Ribosome-binding factor A is a small bacterial protein that helps the small ribosomal subunit mature, and the version targeted here comes from Clostridia. The site on it combined a helical face with neighbouring loops, and the binder was an antibody Fv. No experiments were used, so every structure and binding effect below is a computational prediction.

Target sequence: MAVIESEFKKALSEVISEMKDPRISGMTSVTRIEISRDLSCAKAYISVYDDEKKKKSTFETLAHAEHFIKNEIGSKISIRRLPEIRFIPDYSIEYGSRINELLKKV

Starting antibody: VH: EVQLVESGGGLVQPGGSLRLSCAASGFTLSNYKMHWVRQAPGKGLEWVGWIASKFYATNYADSVKGRFTISADTSKNTAYLQMNSLRAEDTAVYYCARGRKIRSKSASYSNIMDYWGQGTLVTVSS VL: DIQMTQSPSSLSASVGDRVTITCRASQDIRRKLAWYQQKPGKAPKLLIYSASSLQSGVPSRFSGSGSGTDFTLTISSLQPEDFATYYCQQTKIPPFTFGQGTKVEIK

Predicted complex (target, then binder):
Amino acid sequence: MAVIESEFKKALSEVISEMKDPRISGMTSVTRIEISRDLSCAKAYISVYDDEKKKKSTFETLAHAEHFIKNEIGSKISIRRLPEIRFIPDYSIEYGSRINELLKKV
Amino acid sequence: EVQLVESGGGLVQPGGSLRLSCAASGFTLSNYKMHWVRQAPGKGLEWVGWIASKFYATNYADSVKGRFTISADTSKNTAYLQMNSLRAEDTAVYYCARGRKIRSKSASYSNIMDYWGQGTLVTVSS
Amino acid sequence: DIQMTQSPSSLSASVGDRVTITCRASQDIRRKLAWYQQKPGKAPKLLIYSASSLQSGVPSRFSGSGSGTDFTLTISSLQPEDFATYYCQQTKIPPFTFGQGTKVEIK
């Protein structure tokens, strides 16, 4: 599982980097991939370093392109079943920064 | 009827630039991956790159990366190949070809080319 | 890059002969292989995709087989109109490399 999640992450990152859609932030990265055991679903955690409008447009655009992205990944990796992809915001960096800012106010 | 017509080929000096066009009819170009493939005189086929214009996605062979740019104008149903810093080894007949339909659910069709244009000759020579 | 090697480079055969062309990939491409026919002065024409699937409008005398690294195009009964050069292409990952071609001449 860890090997296939790593290969999937690399392939997804490559596909996103090939998309020059202006609605996708240039500061978009795939941070983690979780694939279900039956390979039916892949959760792709995405970090976007941009304003809220651009973050929203990035996730909407990725979701709209899901079938295209899935097919491009299928041409790059060997996988028994090609999962449906859910793009999930990764707030871990922002959460840590918000905690630090709150601690400074004390 | 599906048709692809390339144009814009000609004679150009090394270091020069040229833009090729691929006018599509009988289908909506933005619904398909569009490929460029070249063939040097008396030689085999070499894949150049593709565009999926609906998703603003492109991909290029290493031999042309950084020098060639594939684009599309959906209002004209036309794809373009901009060739810069041309070299003698870029001399070839350039074909555009229609790839698989974007949003196809079948991975078994990936990257085949079912309809091709007639080609346009680019000669890079002093 | 995945190298595609065709064999033979050329052949001569008589009308009615069974002709076999092979294509070898430098690494596993599963079944992501296409075969094209090119006649002089013309663009290539897709014959076979996914290693063995016949493109619409292509005569049933053409067939493809193989998976992994070794692939075969077969013409079961060669016809005069089959004079052409044949190319295999891997369709798995960019660059989508072609074999060097096999020229088929009719005696």

Residues are numbered sequentially along each chain, rather than by an antibody numbering scheme. At the start, heavy-chain CDR-H2 lay across the target's E18–P22 stretch and its helical A65 and F68, and heavy-chain K33 formed a salt bridge with target E72. Each step mutated the baseline, the best design up to that point, and was compared with it.

With heavy-chain F55→L and A57→L, the first step, predicted recognition of the target was far poorer than in the baseline. F55 had rested on target A65 and F68, and A57 on target M19 and F68. The variant could not be docked reliably, so losing the flat ring and crowding the alanine's space both remained possible causes.

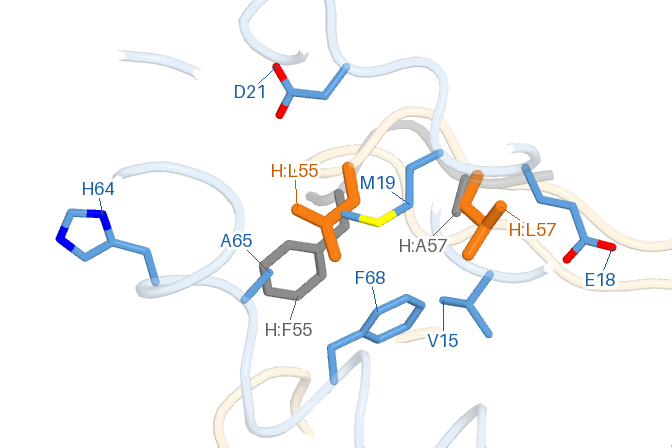
Heavy-chain F55→L and A57→L near target M19, A65 and F68, with old side chains in gray, new ones in orange and target residues in blue. These views use one predicted model apiece and draw its polar contacts as dashes; the text goes by what most predictions agree on, which may be fewer bonds.

Computationally, the binder carrying heavy-chain F55→L, Y56→Q and R103→K bound far less well than the baseline. Y56 had lain against target K20, D21 and P22, with a backbone-to-backbone hydrogen bond to K20, while R103 only grazed target H67. No dependable binding mode emerged, perhaps because two adjacent aromatic rings were removed at once.

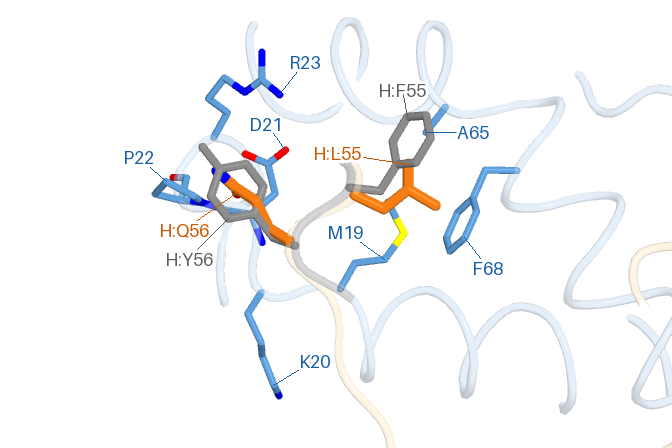
Heavy-chain F55→L and Y56→Q, overlaid on the baseline pose, near target K20, P22, A65 and F68.

Making heavy-chain Y56→G with light-chain R30→N and I93→A was predicted to weaken binding greatly. Glycine left no side chain to cover target P22, and asparagine had less reach than R30, which had hydrogen-bonded to the backbone of target G74. I93 had only brushed target S75 and K76. The complex was too uncertain to tell which change mattered.

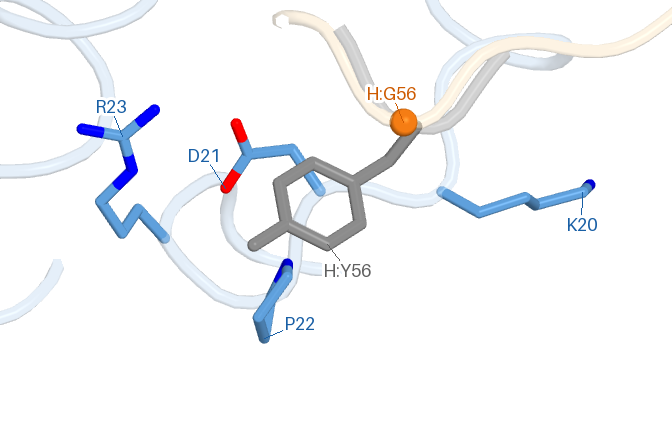
Heavy-chain Y56→G beside target K20, D21, P22 and R23.

The heavy-chain F55→W and Y56→N pair hurt predicted binding. Tryptophan kept an aromatic ring at the position facing target A65 and F68, though a bulkier one, while asparagine offered less surface to target K20–P22. Again, no trustworthy placement was found.

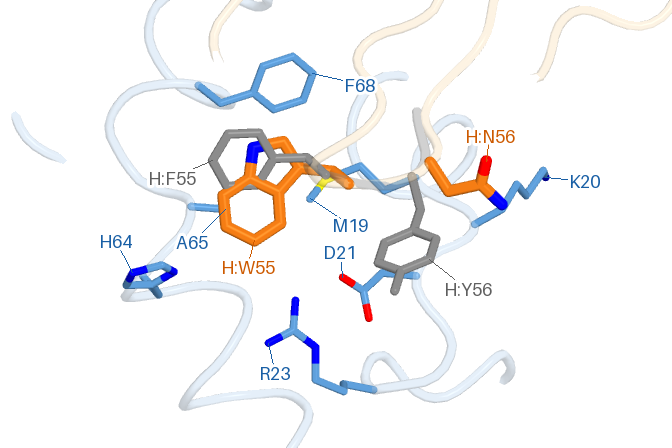
Heavy-chain F55→W and Y56→N near target K20, D21, A65 and F68.

Heavy-chain A57→S, on its own, was predicted to enhance affinity and became the new baseline. Serine stayed against target F68 but gave up alanine's contact with target M19. Elsewhere, heavy-chain W50 gained packing on target F68, light-chain R30 hydrogen-bonded to the backbone of target I79, and heavy-chain N59 lost its hydrogen bond to target E18. The serine formed no hydrogen bond to the target, so the benefit may have come from a small shift in how the antibody sat.

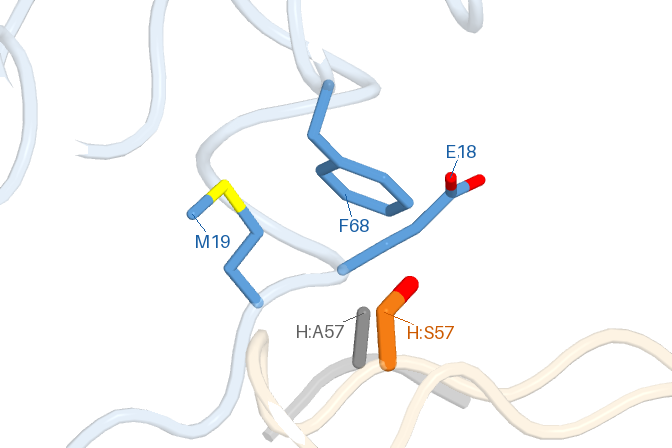
Heavy-chain A57→S beside target E18, M19 and F68.

In the variant with heavy-chain K33→Y and light-chain P94→Y, predicted recognition was about equal to the baseline's. Y33 traded the salt bridge with target E72 for a hydrogen bond and packing on target E72 and F68. Where P94 had skimmed target S75, Y94 packed against and hydrogen-bonded to both target E72 and S75. These gains may simply have offset the lost charge pair and the lost contact between heavy-chain W50 and target F68. Neither mutation was kept.

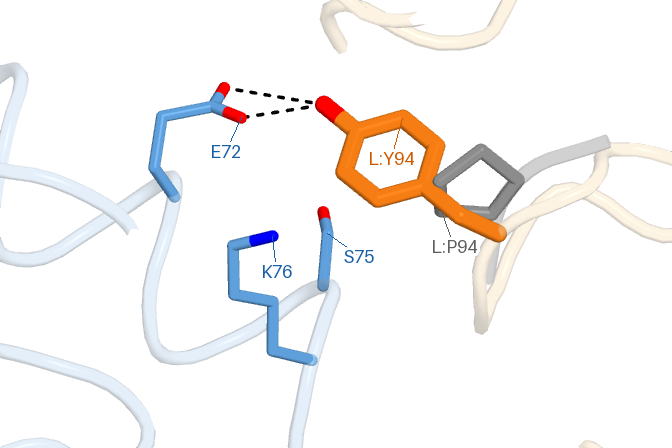
Light-chain P94→Y beside target E72, S75 and K76.

The binder carrying heavy-chain S57→I and S110→K compared very unfavorably with the baseline in the calculations, and its position on the target was unresolved. S110 had made no steady contact, whereas S57 sat against target F68. A branched side chain may not have fitted there, though the added lysine could not be excluded.

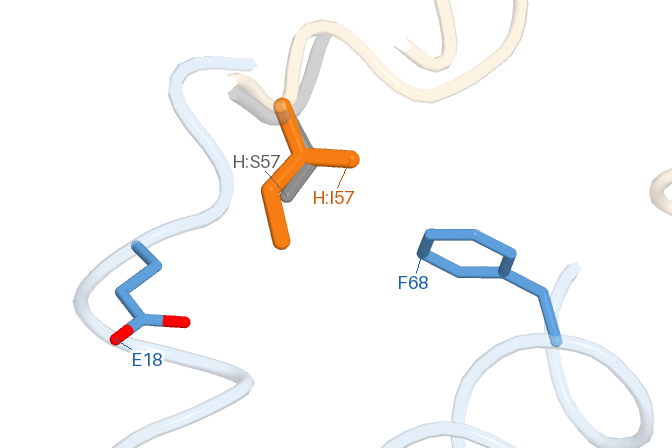
Heavy-chain S57→I near target E18 and F68.

With light-chain K92→R and I93→S, the antibody was expected to bind better, and both mutations joined the baseline. K92 had only grazed target S75 and S78, but arginine hydrogen-bonded to the backbone of target G74 and I77. Its guanidinium group is well suited to the exposed carbonyls at the end of a helix. Position 93 touched target S75 lightly before and after. This step could not divide the credit between the two.

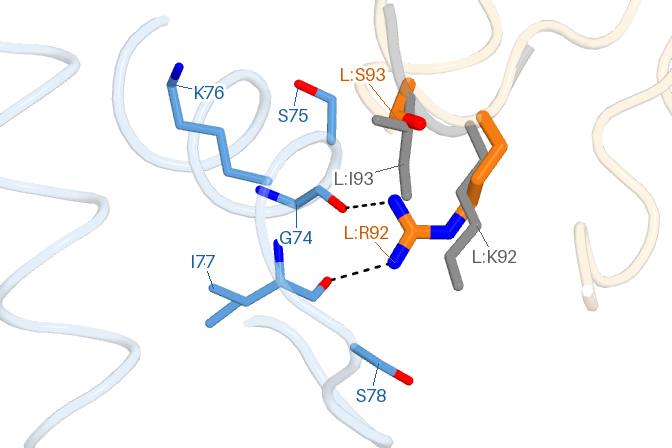
Light-chain K92→R and I93→S beside target G74, S75, I77 and S78.

Combining heavy-chain Y56→H and K105→T with light-chain R92→F badly hurt predicted binding and left no reliable complex. Histidine offered a smaller ring to target K20–P22, threonine was shorter than the lysine that had packed on target H67, and phenylalanine could not donate arginine's hydrogen bonds. Any of these could have contributed.

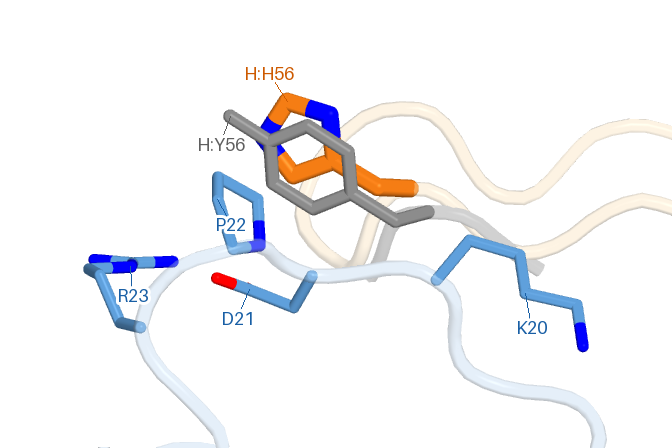
Heavy-chain Y56→H beside target K20, D21, P22 and R23.

The heavy-chain S57→L and S106→G variant was modelled as affinity-lowering. Leucine spread beyond target F68 to touch E18, M19 and E72, and G106 made a backbone hydrogen bond to target H67, where serine had merely brushed target N71. Heavy-chain K105, however, lost its packing on target H67. Extra contacts did not make a better design, possibly because leucine crowded the site or glycine loosened CDR-H3.

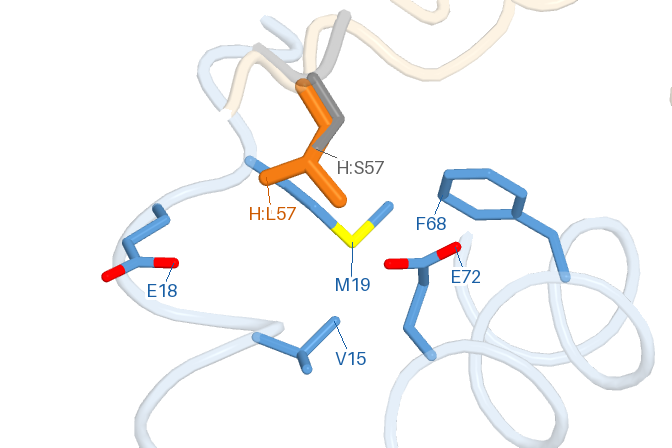
Heavy-chain S57→L among target E18, M19, F68 and E72.

With heavy-chain K105→R alone, predicted recognition was poorer than in the baseline. Lysine had packed on target H67, and arginine hardly reached it. A new hydrogen bond from heavy-chain R103 to target H64 did not compensate. Since the charge was unchanged, lysine's shape and fit probably mattered.

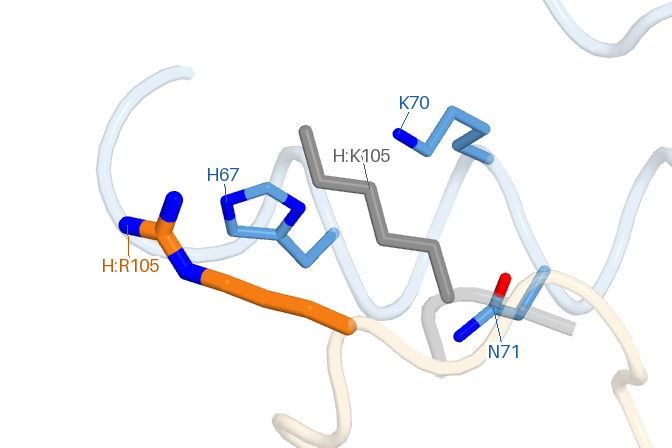
Heavy-chain K105→R near target H67, K70 and N71.

Computationally, heavy-chain A52→Q and F55→S together with light-chain P94→I bound far worse than the baseline, without a credible docked structure. A52 and F55 had both packed on target F68, so one contact was enlarged and made polar while the other lost its ring. P94 had made little contact, though replacing a proline can reshape a loop.

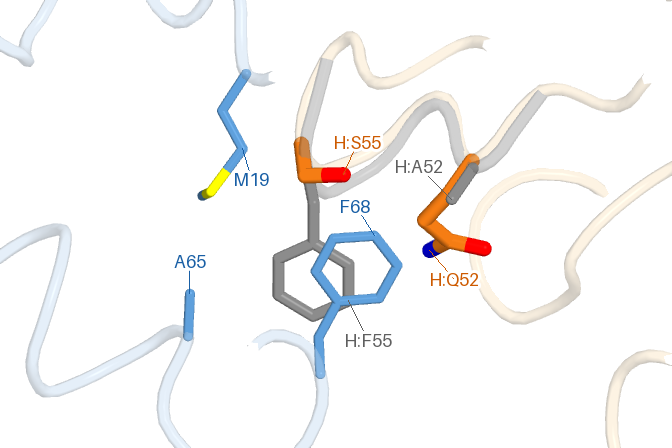
Heavy-chain F55→S and A52→Q, overlaid on the baseline pose, near target M19, A65 and F68.

Making heavy-chain K105→Y was predicted to weaken binding sharply. Tyrosine left target H67 and packed on target K70 and L82 instead, while heavy-chain I102 gained contact with target F68. Both single substitutions for this lysine had now weakened the H67 contact and fared worse, suggesting that it was worth preserving.

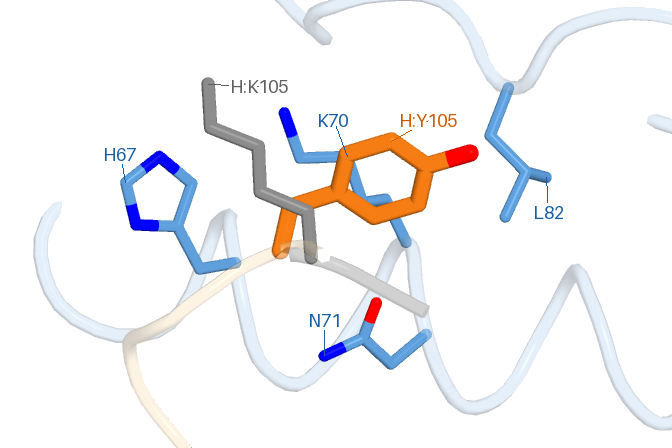
Heavy-chain K105→Y near target H67, K70 and L82.

The heavy-chain K54→E, F55→Y and R100→G combination helped predicted binding, and all three were carried forward. K54 had no steady partner, but E54 formed a salt bridge and a backbone hydrogen bond with target R23, placing a negative charge where a positive one may have been unwelcome. Y55 kept phenylalanine's packing on target A65 and F68, extended it to M19 and H64, and hydrogen-bonded to the side chain and backbone of H64. Position 100 had no steady contact in either form, and light-chain S93 settled onto target S75. The new contacts at 54 and 55 offered a plausible explanation, but no mutation was isolated.

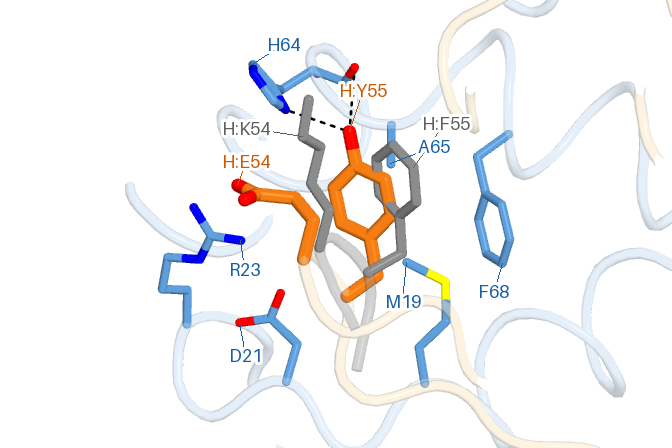
Heavy-chain F55→Y and K54→E near target M19, R23, H64, A65 and F68.

The light-chain reversion R92→K was predicted to preserve affinity, and the baseline kept its arginine. Lysine lost the hydrogen bonds to the backbone of target G74 and I77 and only skimmed target S75 and S78. Those bonds therefore seemed dispensable in this background, a reason not to credit the earlier light-chain gain to arginine alone.

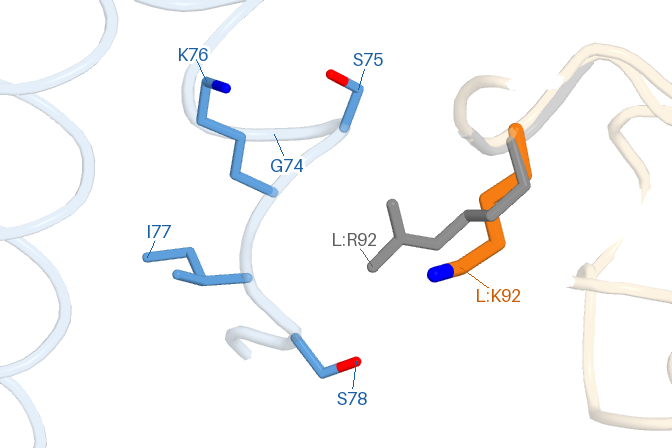
Light-chain R92→K beside target G74, S75, I77 and S78.

In the heavy-chain W50→M and Y56→W variant, predicted recognition fell below the baseline's. W56 retained tyrosine's packing on target K20–P22 and its backbone hydrogen bond. M50, however, barely met target E72, where tryptophan had packed on both E72 and F68. Heavy-chain E54 also lost its salt bridge with target R23, while heavy-chain I102 gained packing on target F68. The lost contacts could explain the decline, though either mutation might have been responsible.

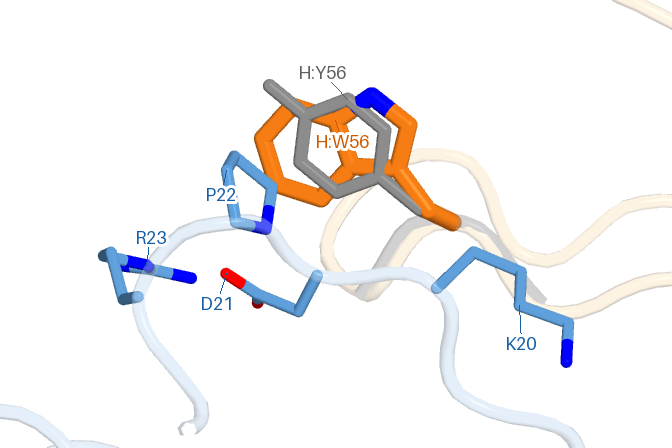
Heavy-chain Y56→W beside target K20, D21, P22 and R23.

The binder carrying heavy-chain Y55→T, Y56→W and R103→T was computed to bind far less well than the baseline, and could not be placed with confidence. W56 had kept its contacts in the previous step, which cast more suspicion on the threonines. Both were much shorter than the residues they replaced, Y55 against target M19, H64, A65 and F68, and R103, which by then packed on target H64.

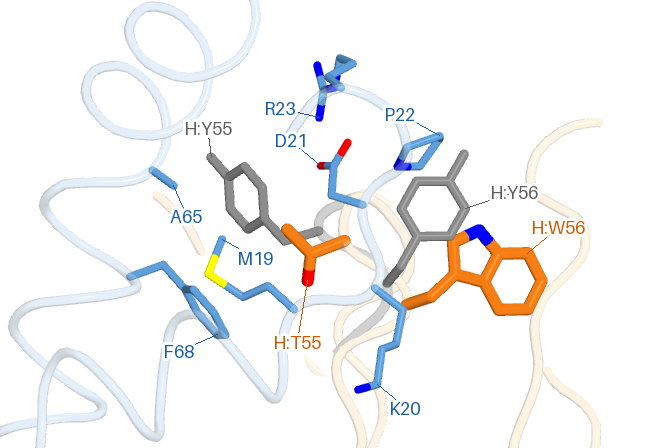
Heavy-chain Y55→T and Y56→W, overlaid on the baseline pose, near target M19, K20, P22 and F68.

With heavy-chain Y55→F and S57→G and light-chain S93→P, the antibody was expected to bind much worse, and its binding mode was uncertain. Phenylalanine lacked the hydroxyl for hydrogen bonding to target H64, glycine removed the side chain that now lay on target M19 and F68, and proline constrained the loop beside target S75. Earlier baselines had docked with F55, so the missing hydroxyl was unlikely to be the whole story.

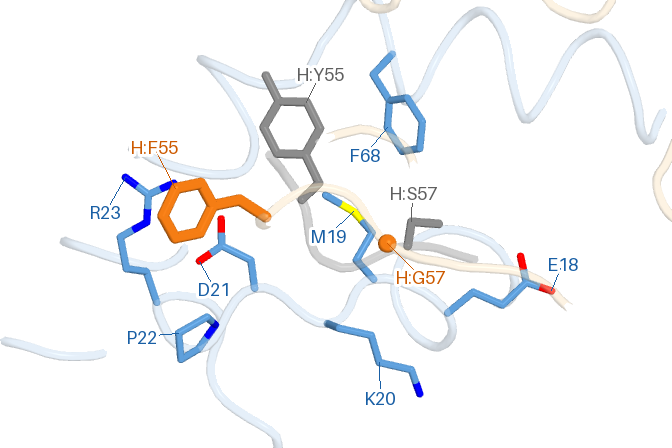
Heavy-chain Y55→F and S57→G near target M19, K20 and F68.

The best design overall carried heavy-chain K54→E, F55→Y, A57→S and R100→G, plus light-chain K92→R and I93→S. It was predicted to bind far better than the starting antibody, with a confidently modelled interface.

Final antibody: VH: EVQLVESGGGLVQPGGSLRLSCAASGFTLSNYKMHWVRQAPGKGLEWVGWIASEYYSTNYADSVKGRFTISADTSKNTAYLQMNSLRAEDTAVYYCARGGKIRSKSASYSNIMDYWGQGTLVTVSS VL: DIQMTQSPSSLSASVGDRVTITCRASQDIRRKLAWYQQKPGKAPKLLIYSASSLQSGVPSRFSGSGSGTDFTLTISSLQPEDFATYYCQQTRSPPFTFGQGTKVEIK

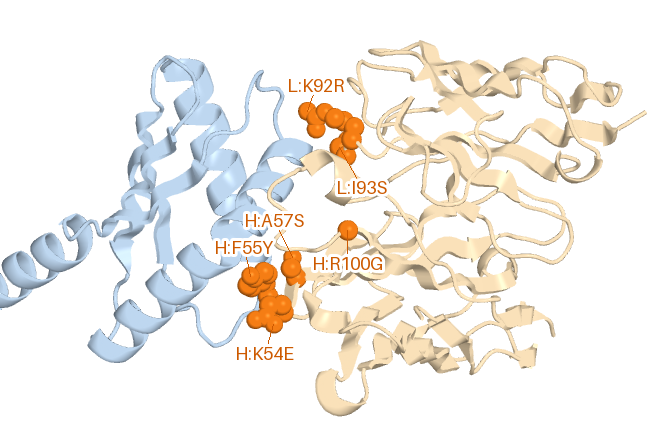
The final complex, with the target in pale blue, the antibody in pale orange and side chains that differ from the start as orange spheres.

For this target, the predictions favor an interface built around CDR-H2 and the target's F68. That means tryptophan at heavy-chain 50, alanine at 52, tyrosine at 55 to reach target H64, a large aromatic at 56 over target K20–P22, and a small residue, preferably serine, at 57. Around this core, they favor an acid at heavy-chain 54 opposite target R23, a salt-bridge or hydrogen-bond partner for target E72 at heavy-chain 33, and lysine at heavy-chain 105 against target H67. At the edge near target G74–I79, the best design used light-chain R30 and S93, and either arginine or lysine served at light-chain 92.

The predictions argue most directly against arginine or tyrosine at heavy-chain 105. They also discourage stripping the rings from heavy-chain 50, 55 or 56 and putting leucine or isoleucine at 57, although those changes were only ever tried alongside others.